Side-chain replacements in an antibody Fv directed at a ThiS family protein

The target was a ThiS family protein from Bacillota: MAKVTVKLFGVMRLDSKISGAQIEIERISDIFNVLNENIKSEAPQEKLLSFNDAVVFVNGERCKKKSFKPSNGDEIWLMSPSSGG

The starting Fv comprised heavy (HC) and light (LC) variable domains, each numbered sequentially: VH: DVQLQESGPSLVKPSQTLSLTCSVTGDSIDDDIWSWIRKFPGNRLEYMGYVLPDGESGYNPSLKSRISITRDTSKNQYYLDLNSVTTEDTATYYCANYALYYWGQGTLVTVSA VL: DIVLTQSPATLSVTPGNSVSLSCRASQSINHLLHWYQQKSHESPRLLIKYATERMSGIPSRFSGSGSGTDFTLSINSVETEDFGMYFCQQPKGFFRTFGGGTKLEIK

All structures and binding outcomes described here rest on computational prediction rather than measurement.

The predicted outcome of HC P53Q for engagement of the target was essentially no change. HC Pro53 had rested against target Val55, Phe57 and Met79, with a main-chain hydrogen bond to Ser82. Glutamine kept only Met79 and bonded to the Ser80 backbone. Gains elsewhere, including a salt bridge from HC Glu56 to target Arg13, may have offset the losses. The starting design remained the parent sequence.

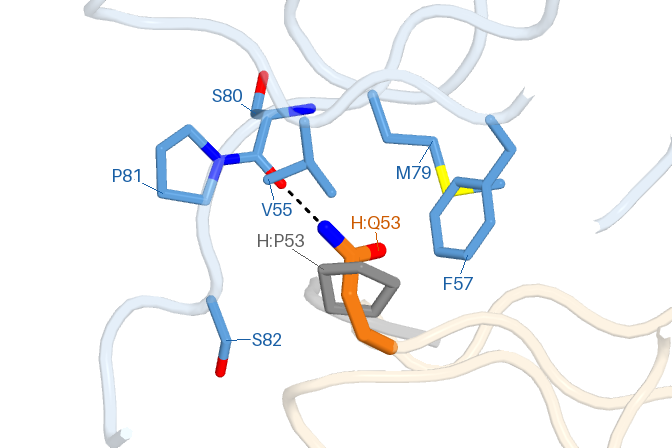
HC P53Q is shown near target Phe57, Met79 and Ser80, with the old side chain gray, the new one orange and target residues blue. Only one of the repeated predictions is pictured each time, with dashes for its possible hydrogen bonds; the text follows the consensus of the predictions, so the two can differ.

With LC K49E/Y50N, binding was likely to be comparable to that of the parent sequence. LC Lys49 had formed a salt bridge, and LC Tyr50 a hydrogen bond, with target Glu61. The Fv now adopted a different pose, in which LC Glu49 grazed target Lys64 and LC Asn50 had no stable partner. The pair was not retained.

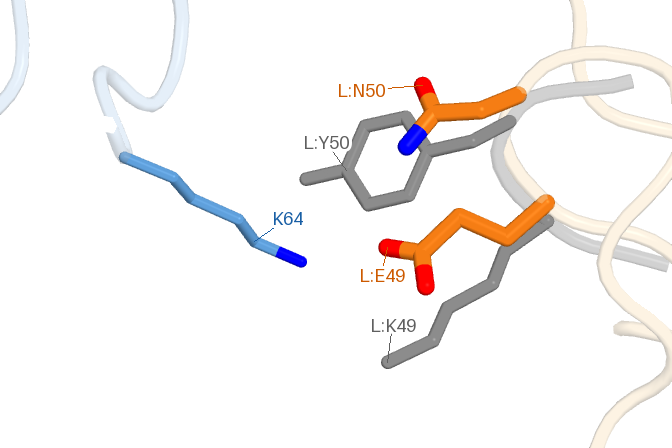
LC K49E/Y50N is shown with target Lys64, the old binder superimposed on the new pose.

LC Y50L gave a variant predicted to bind more loosely than the parent sequence. Leucine could not reproduce the hydrogen bond to target Glu61, but the complex could not be modelled reliably, so the cause remained uncertain. Tyrosine was kept.

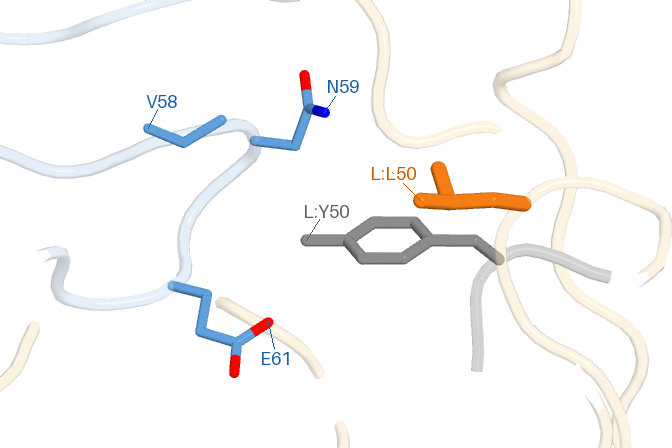
LC Y50L is shown beside target Val58, Asn59 and Glu61.

The computed result of HC D27Y/I33P was a loss of binding. HC Asp27 had paired with target Lys64, and HC Ile33 had lain against target Phe57, Trp77 and Met79. No dependable pose emerged, and the variant was discarded. Either the missing charge or a loop distorted by proline could have contributed.

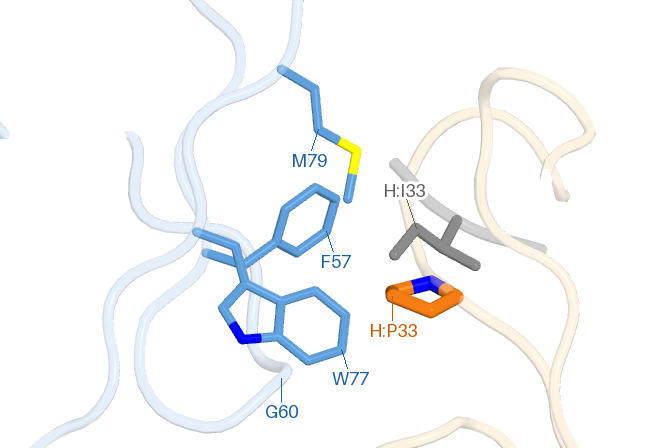
HC I33P is shown with target Phe57, Trp77 and Met79.

When HC P53V/D54A was introduced, binding was expected to be similar. Valine preserved the nonpolar contacts with target Val55, Phe57 and Met79 and added Pro81, although the Ser82 bond disappeared. HC Asp54 had only skimmed the target, and alanine made no lasting contact, suggesting that little was at stake there. The parent sequence stood.

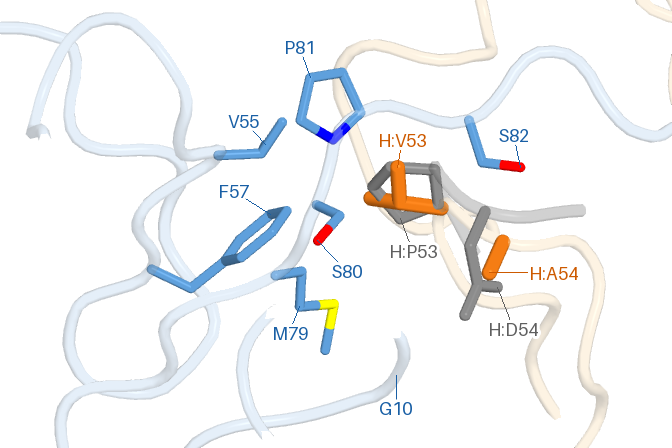
HC P53V/D54A is shown near target Val55, Phe57, Met79 and Pro81.

For HC Y98H, the predicted outcome was an improvement. Tyrosine in this third HC loop had contacted target Gly60 and Trp77, whereas histidine kept only Trp77. HC Tyr50 and Leu52 now also reached Trp77, and the leucine met target Phe9, although some contacts elsewhere lapsed. The smaller ring may have let the second HC loop settle against this aromatic surface. The variant became the parent sequence.

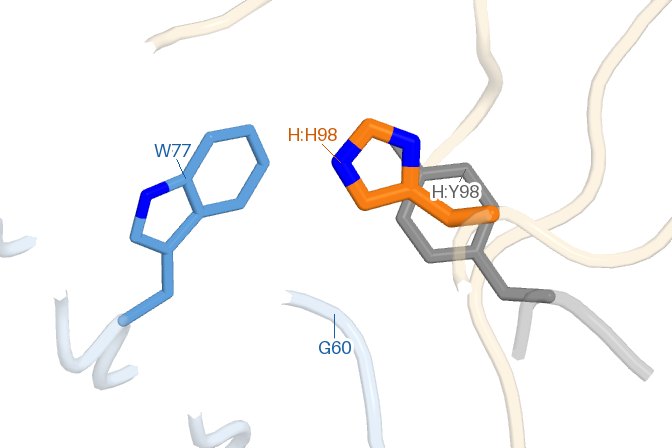
HC Y98H is shown beside target Gly60 and Trp77.

With LC P91A, binding was likely to be poorer. Both residues made only marginal contact with target Asn59, but the pose shifted, and HC Tyr50 and Leu52 lost their new aromatic contacts. Proline, which was retained, may have helped orient the Fv by stiffening the third LC loop.

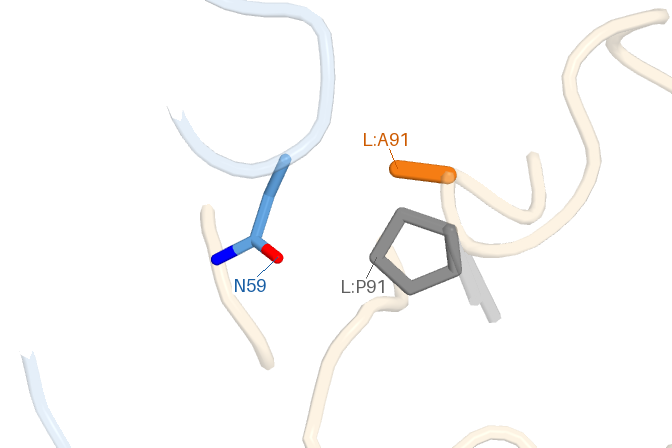
LC P91A is shown next to target Asn59.

HC L52K/LC R96S produced a far looser predicted binder than the parent sequence. HC Leu52 had covered target Phe9, Trp77 and Met79, of which lysine kept only Met79. Serine lost the hydrogen bond from LC Arg96 to the target Asn59 backbone. The pose also shifted, separating HC Glu56 from target Gly10 and Arg13. A charge on the hydrophobic patch and the missing bond were both plausible causes, and neither replacement was kept.

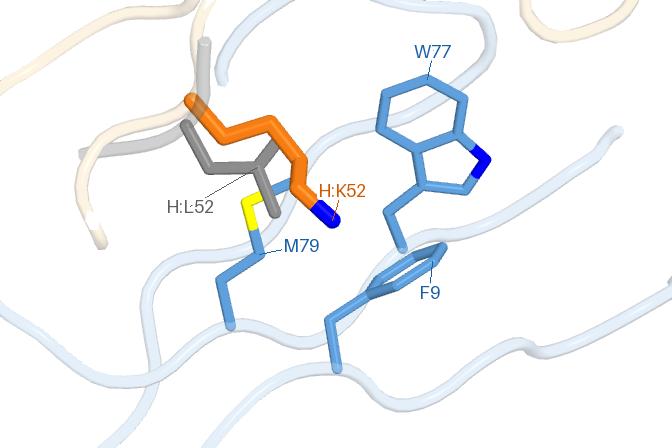
HC L52K is shown with target Phe9, Trp77 and Met79.

The modelled effect of HC D30T/LC H31R on engagement was a gain. Threonine turned a glancing contact with target Ser82 into close packing. LC His31 had merely brushed target Ser71, Asn72 and Asp74, whereas the longer, positively charged arginine lay against Ser71 and formed a salt bridge with Asp74. Either replacement could have helped, and both entered the parent sequence.

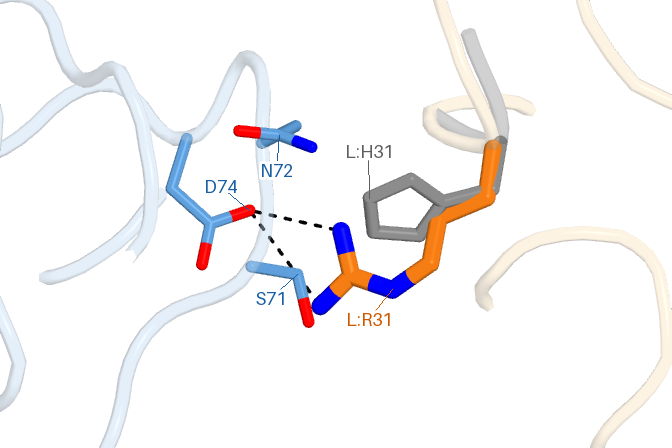
LC H31R is shown near target Ser71, Asn72 and Asp74.

After HC Y101I, binding was expected to be comparable. Isoleucine still lay against target Glu61 but lacked the tyrosine's hydrogen bond to it, suggesting that this bond contributed little. The replacement was not carried forward.

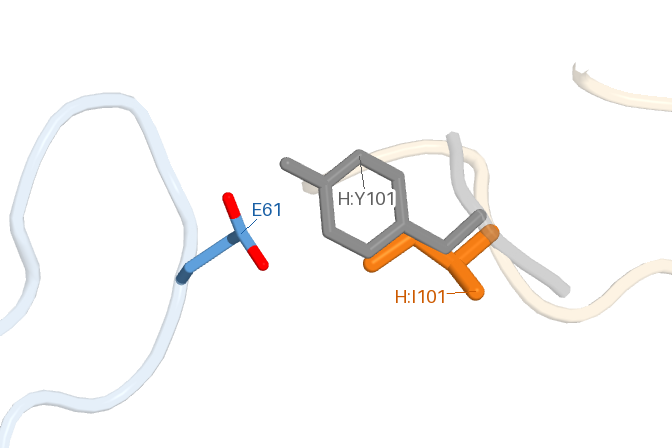
HC Y101I is shown beside target Glu61.

LC N30Y yielded a variant predicted to bind more tightly than the parent sequence. Asparagine had contacted target Asn72, while the broader tyrosine extended across Asn72 and Gly73. LC Lys92 also gained a hydrogen bond to the Gly73 backbone. Fuller coverage of this target loop probably explained the gain, and the variant became the parent sequence.

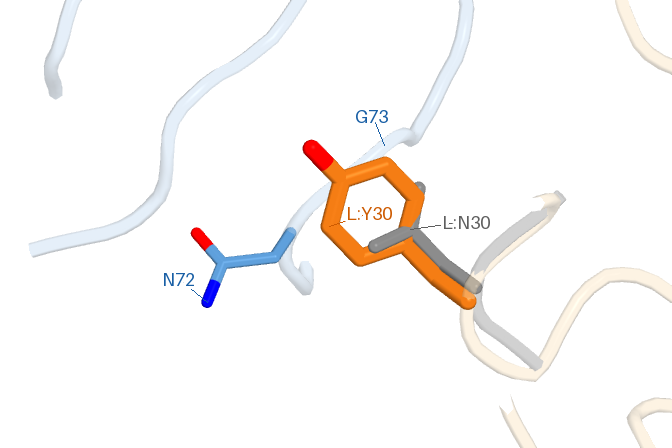
LC N30Y is shown with target Asn72 and Gly73.

The predicted consequence of HC D54Y/LC G93S was weaker engagement. The new tyrosine reached target Met79, but serine lost the main-chain hydrogen bond from LC Gly93 to target Glu75. Despite gains elsewhere, HC Tyr50 and Leu52 again lost their aromatic partners. Either added bulk or reduced backbone freedom might have disturbed the fit, and the pair was dropped.

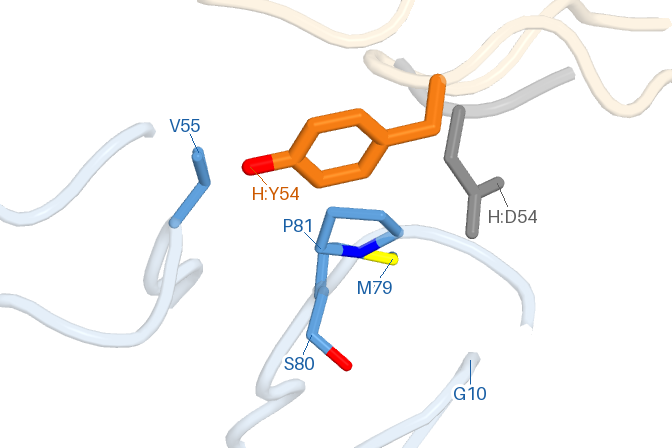
HC D54Y is shown near target Gly10, Met79 and Pro81.

With HC D31N/LC F94E, binding was likely to be much the same. Asparagine, like aspartate before it, only grazed target Phe57 and Arg62. LC Phe94 had contacted target Lys7, Phe9 and Trp77, and glutamate retained Trp77 alone. The parent sequence was unchanged.

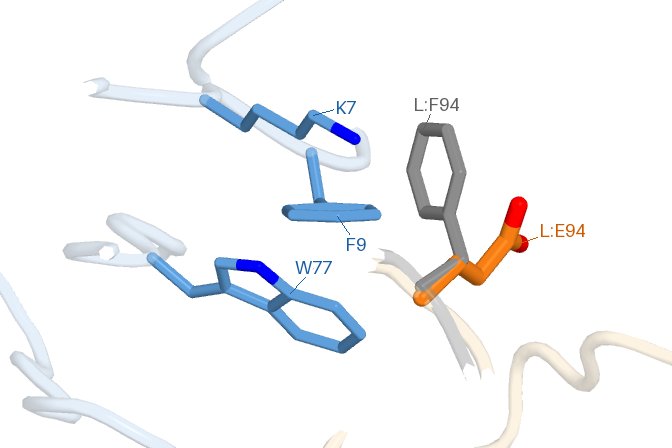
LC F94E is shown with target Lys7, Phe9 and Trp77.

LC Y30F/Y50F gave a variant modelled as binding far more loosely than the parent sequence. LC Phe30 still covered target Asn72 and Gly73, but LC Phe50 lacked the hydrogen bond that tyrosine now made to target Asn59. LC Leu32 and Pro91 also lost their packing against target Gly73 and Asn59, respectively. The missing bond was a plausible cause, although the two hydroxyl groups were not removed separately. Both tyrosines were kept.

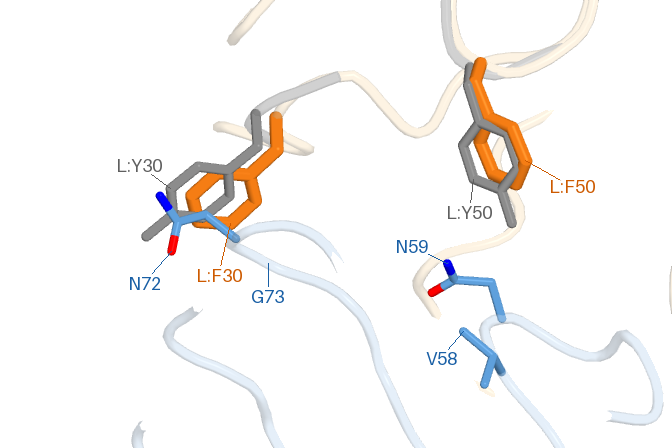
LC Y30F/Y50F is shown near target Asn59, Asn72 and Gly73.

The computed outcome of HC D31N alone was no appreciable change. Both side chains lay at the fringe of target Phe57 and Arg62, so the charge appeared dispensable in this background. The replacement was not adopted.

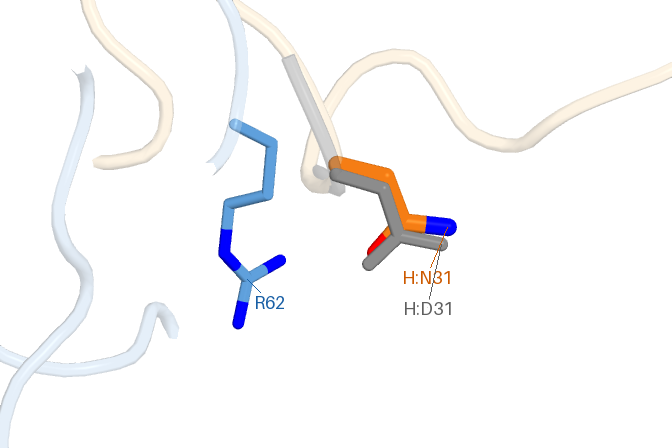
HC D31N is shown beside target Arg62.

When LC F94E was made alone, binding was expected to be comparable. Contact with target Trp77 persisted, while those with Lys7 and Phe9 were lost, as was the packing of LC Pro91 against target Asn59. The contacts did not explain this tolerance, and the parent sequence was retained.

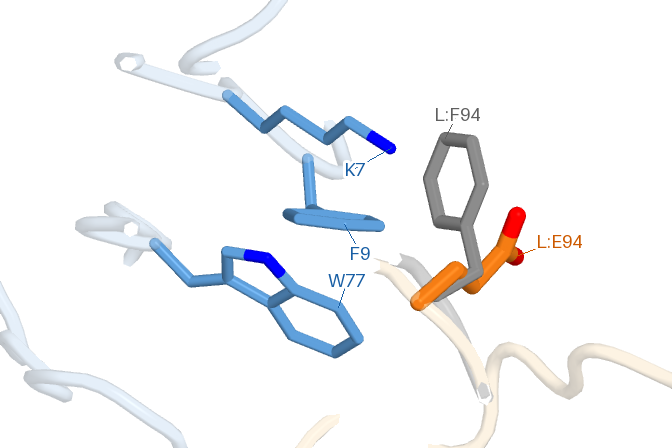
LC F94E is shown alongside target Lys7, Phe9 and Trp77.

The best design overall combined HC D30T/Y98H with LC N30Y/H31R. It had a confidently modelled interface and was predicted to bind far better than the starting Fv: VH: DVQLQESGPSLVKPSQTLSLTCSVTGDSITDDIWSWIRKFPGNRLEYMGYVLPDGESGYNPSLKSRISITRDTSKNQYYLDLNSVTTEDTATYYCANHALYYWGQGTLVTVSA VL: DIVLTQSPATLSVTPGNSVSLSCRASQSIYRLLHWYQQKSHESPRLLIKYATERMSGIPSRFSGSGSGTDFTLSINSVETEDFGMYFCQQPKGFFRTFGGGTKLEIK

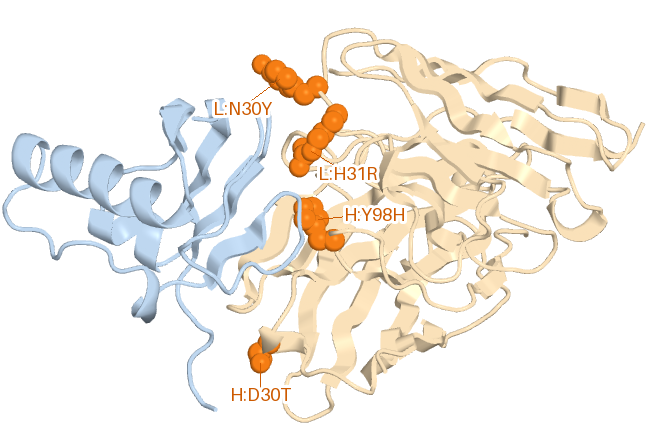
The final complex is shown with the target pale blue, the binder pale orange and side chains differing from the start as orange spheres.

Taken together, the predictions favored nonpolar or aromatic side chains over the target's strand residues Phe9, Phe57, Trp77 and Met79. These were supplied by HC Ile33, Tyr50, Leu52 and Pro53, with histidine preferred to tyrosine at HC position 98. Along the target loop from Ser71 to Asp74, they favored tyrosine at LC position 30 and a positive LC Arg31, the latter tested only together with HC Thr30. Polar contacts completed the interface: acidic HC Glu56 paired with target Arg13, LC Tyr50 and Arg96 hydrogen-bonded to target Asn59, and the LC Gly93 backbone bonded to target Glu75.

HC positions 31, 53 and 101 and LC position 94 tolerated the replacements tried. The predictions argued against alanine in place of LC Pro91 and leucine in place of LC Tyr50. On the less certain evidence of paired replacements, they also disfavored proline at HC position 33, positive charge at HC position 52, bulk at HC position 54, and loss of HC Asp27, LC Gly93, LC Arg96 or the hydroxyl groups of LC Tyr30 and Tyr50.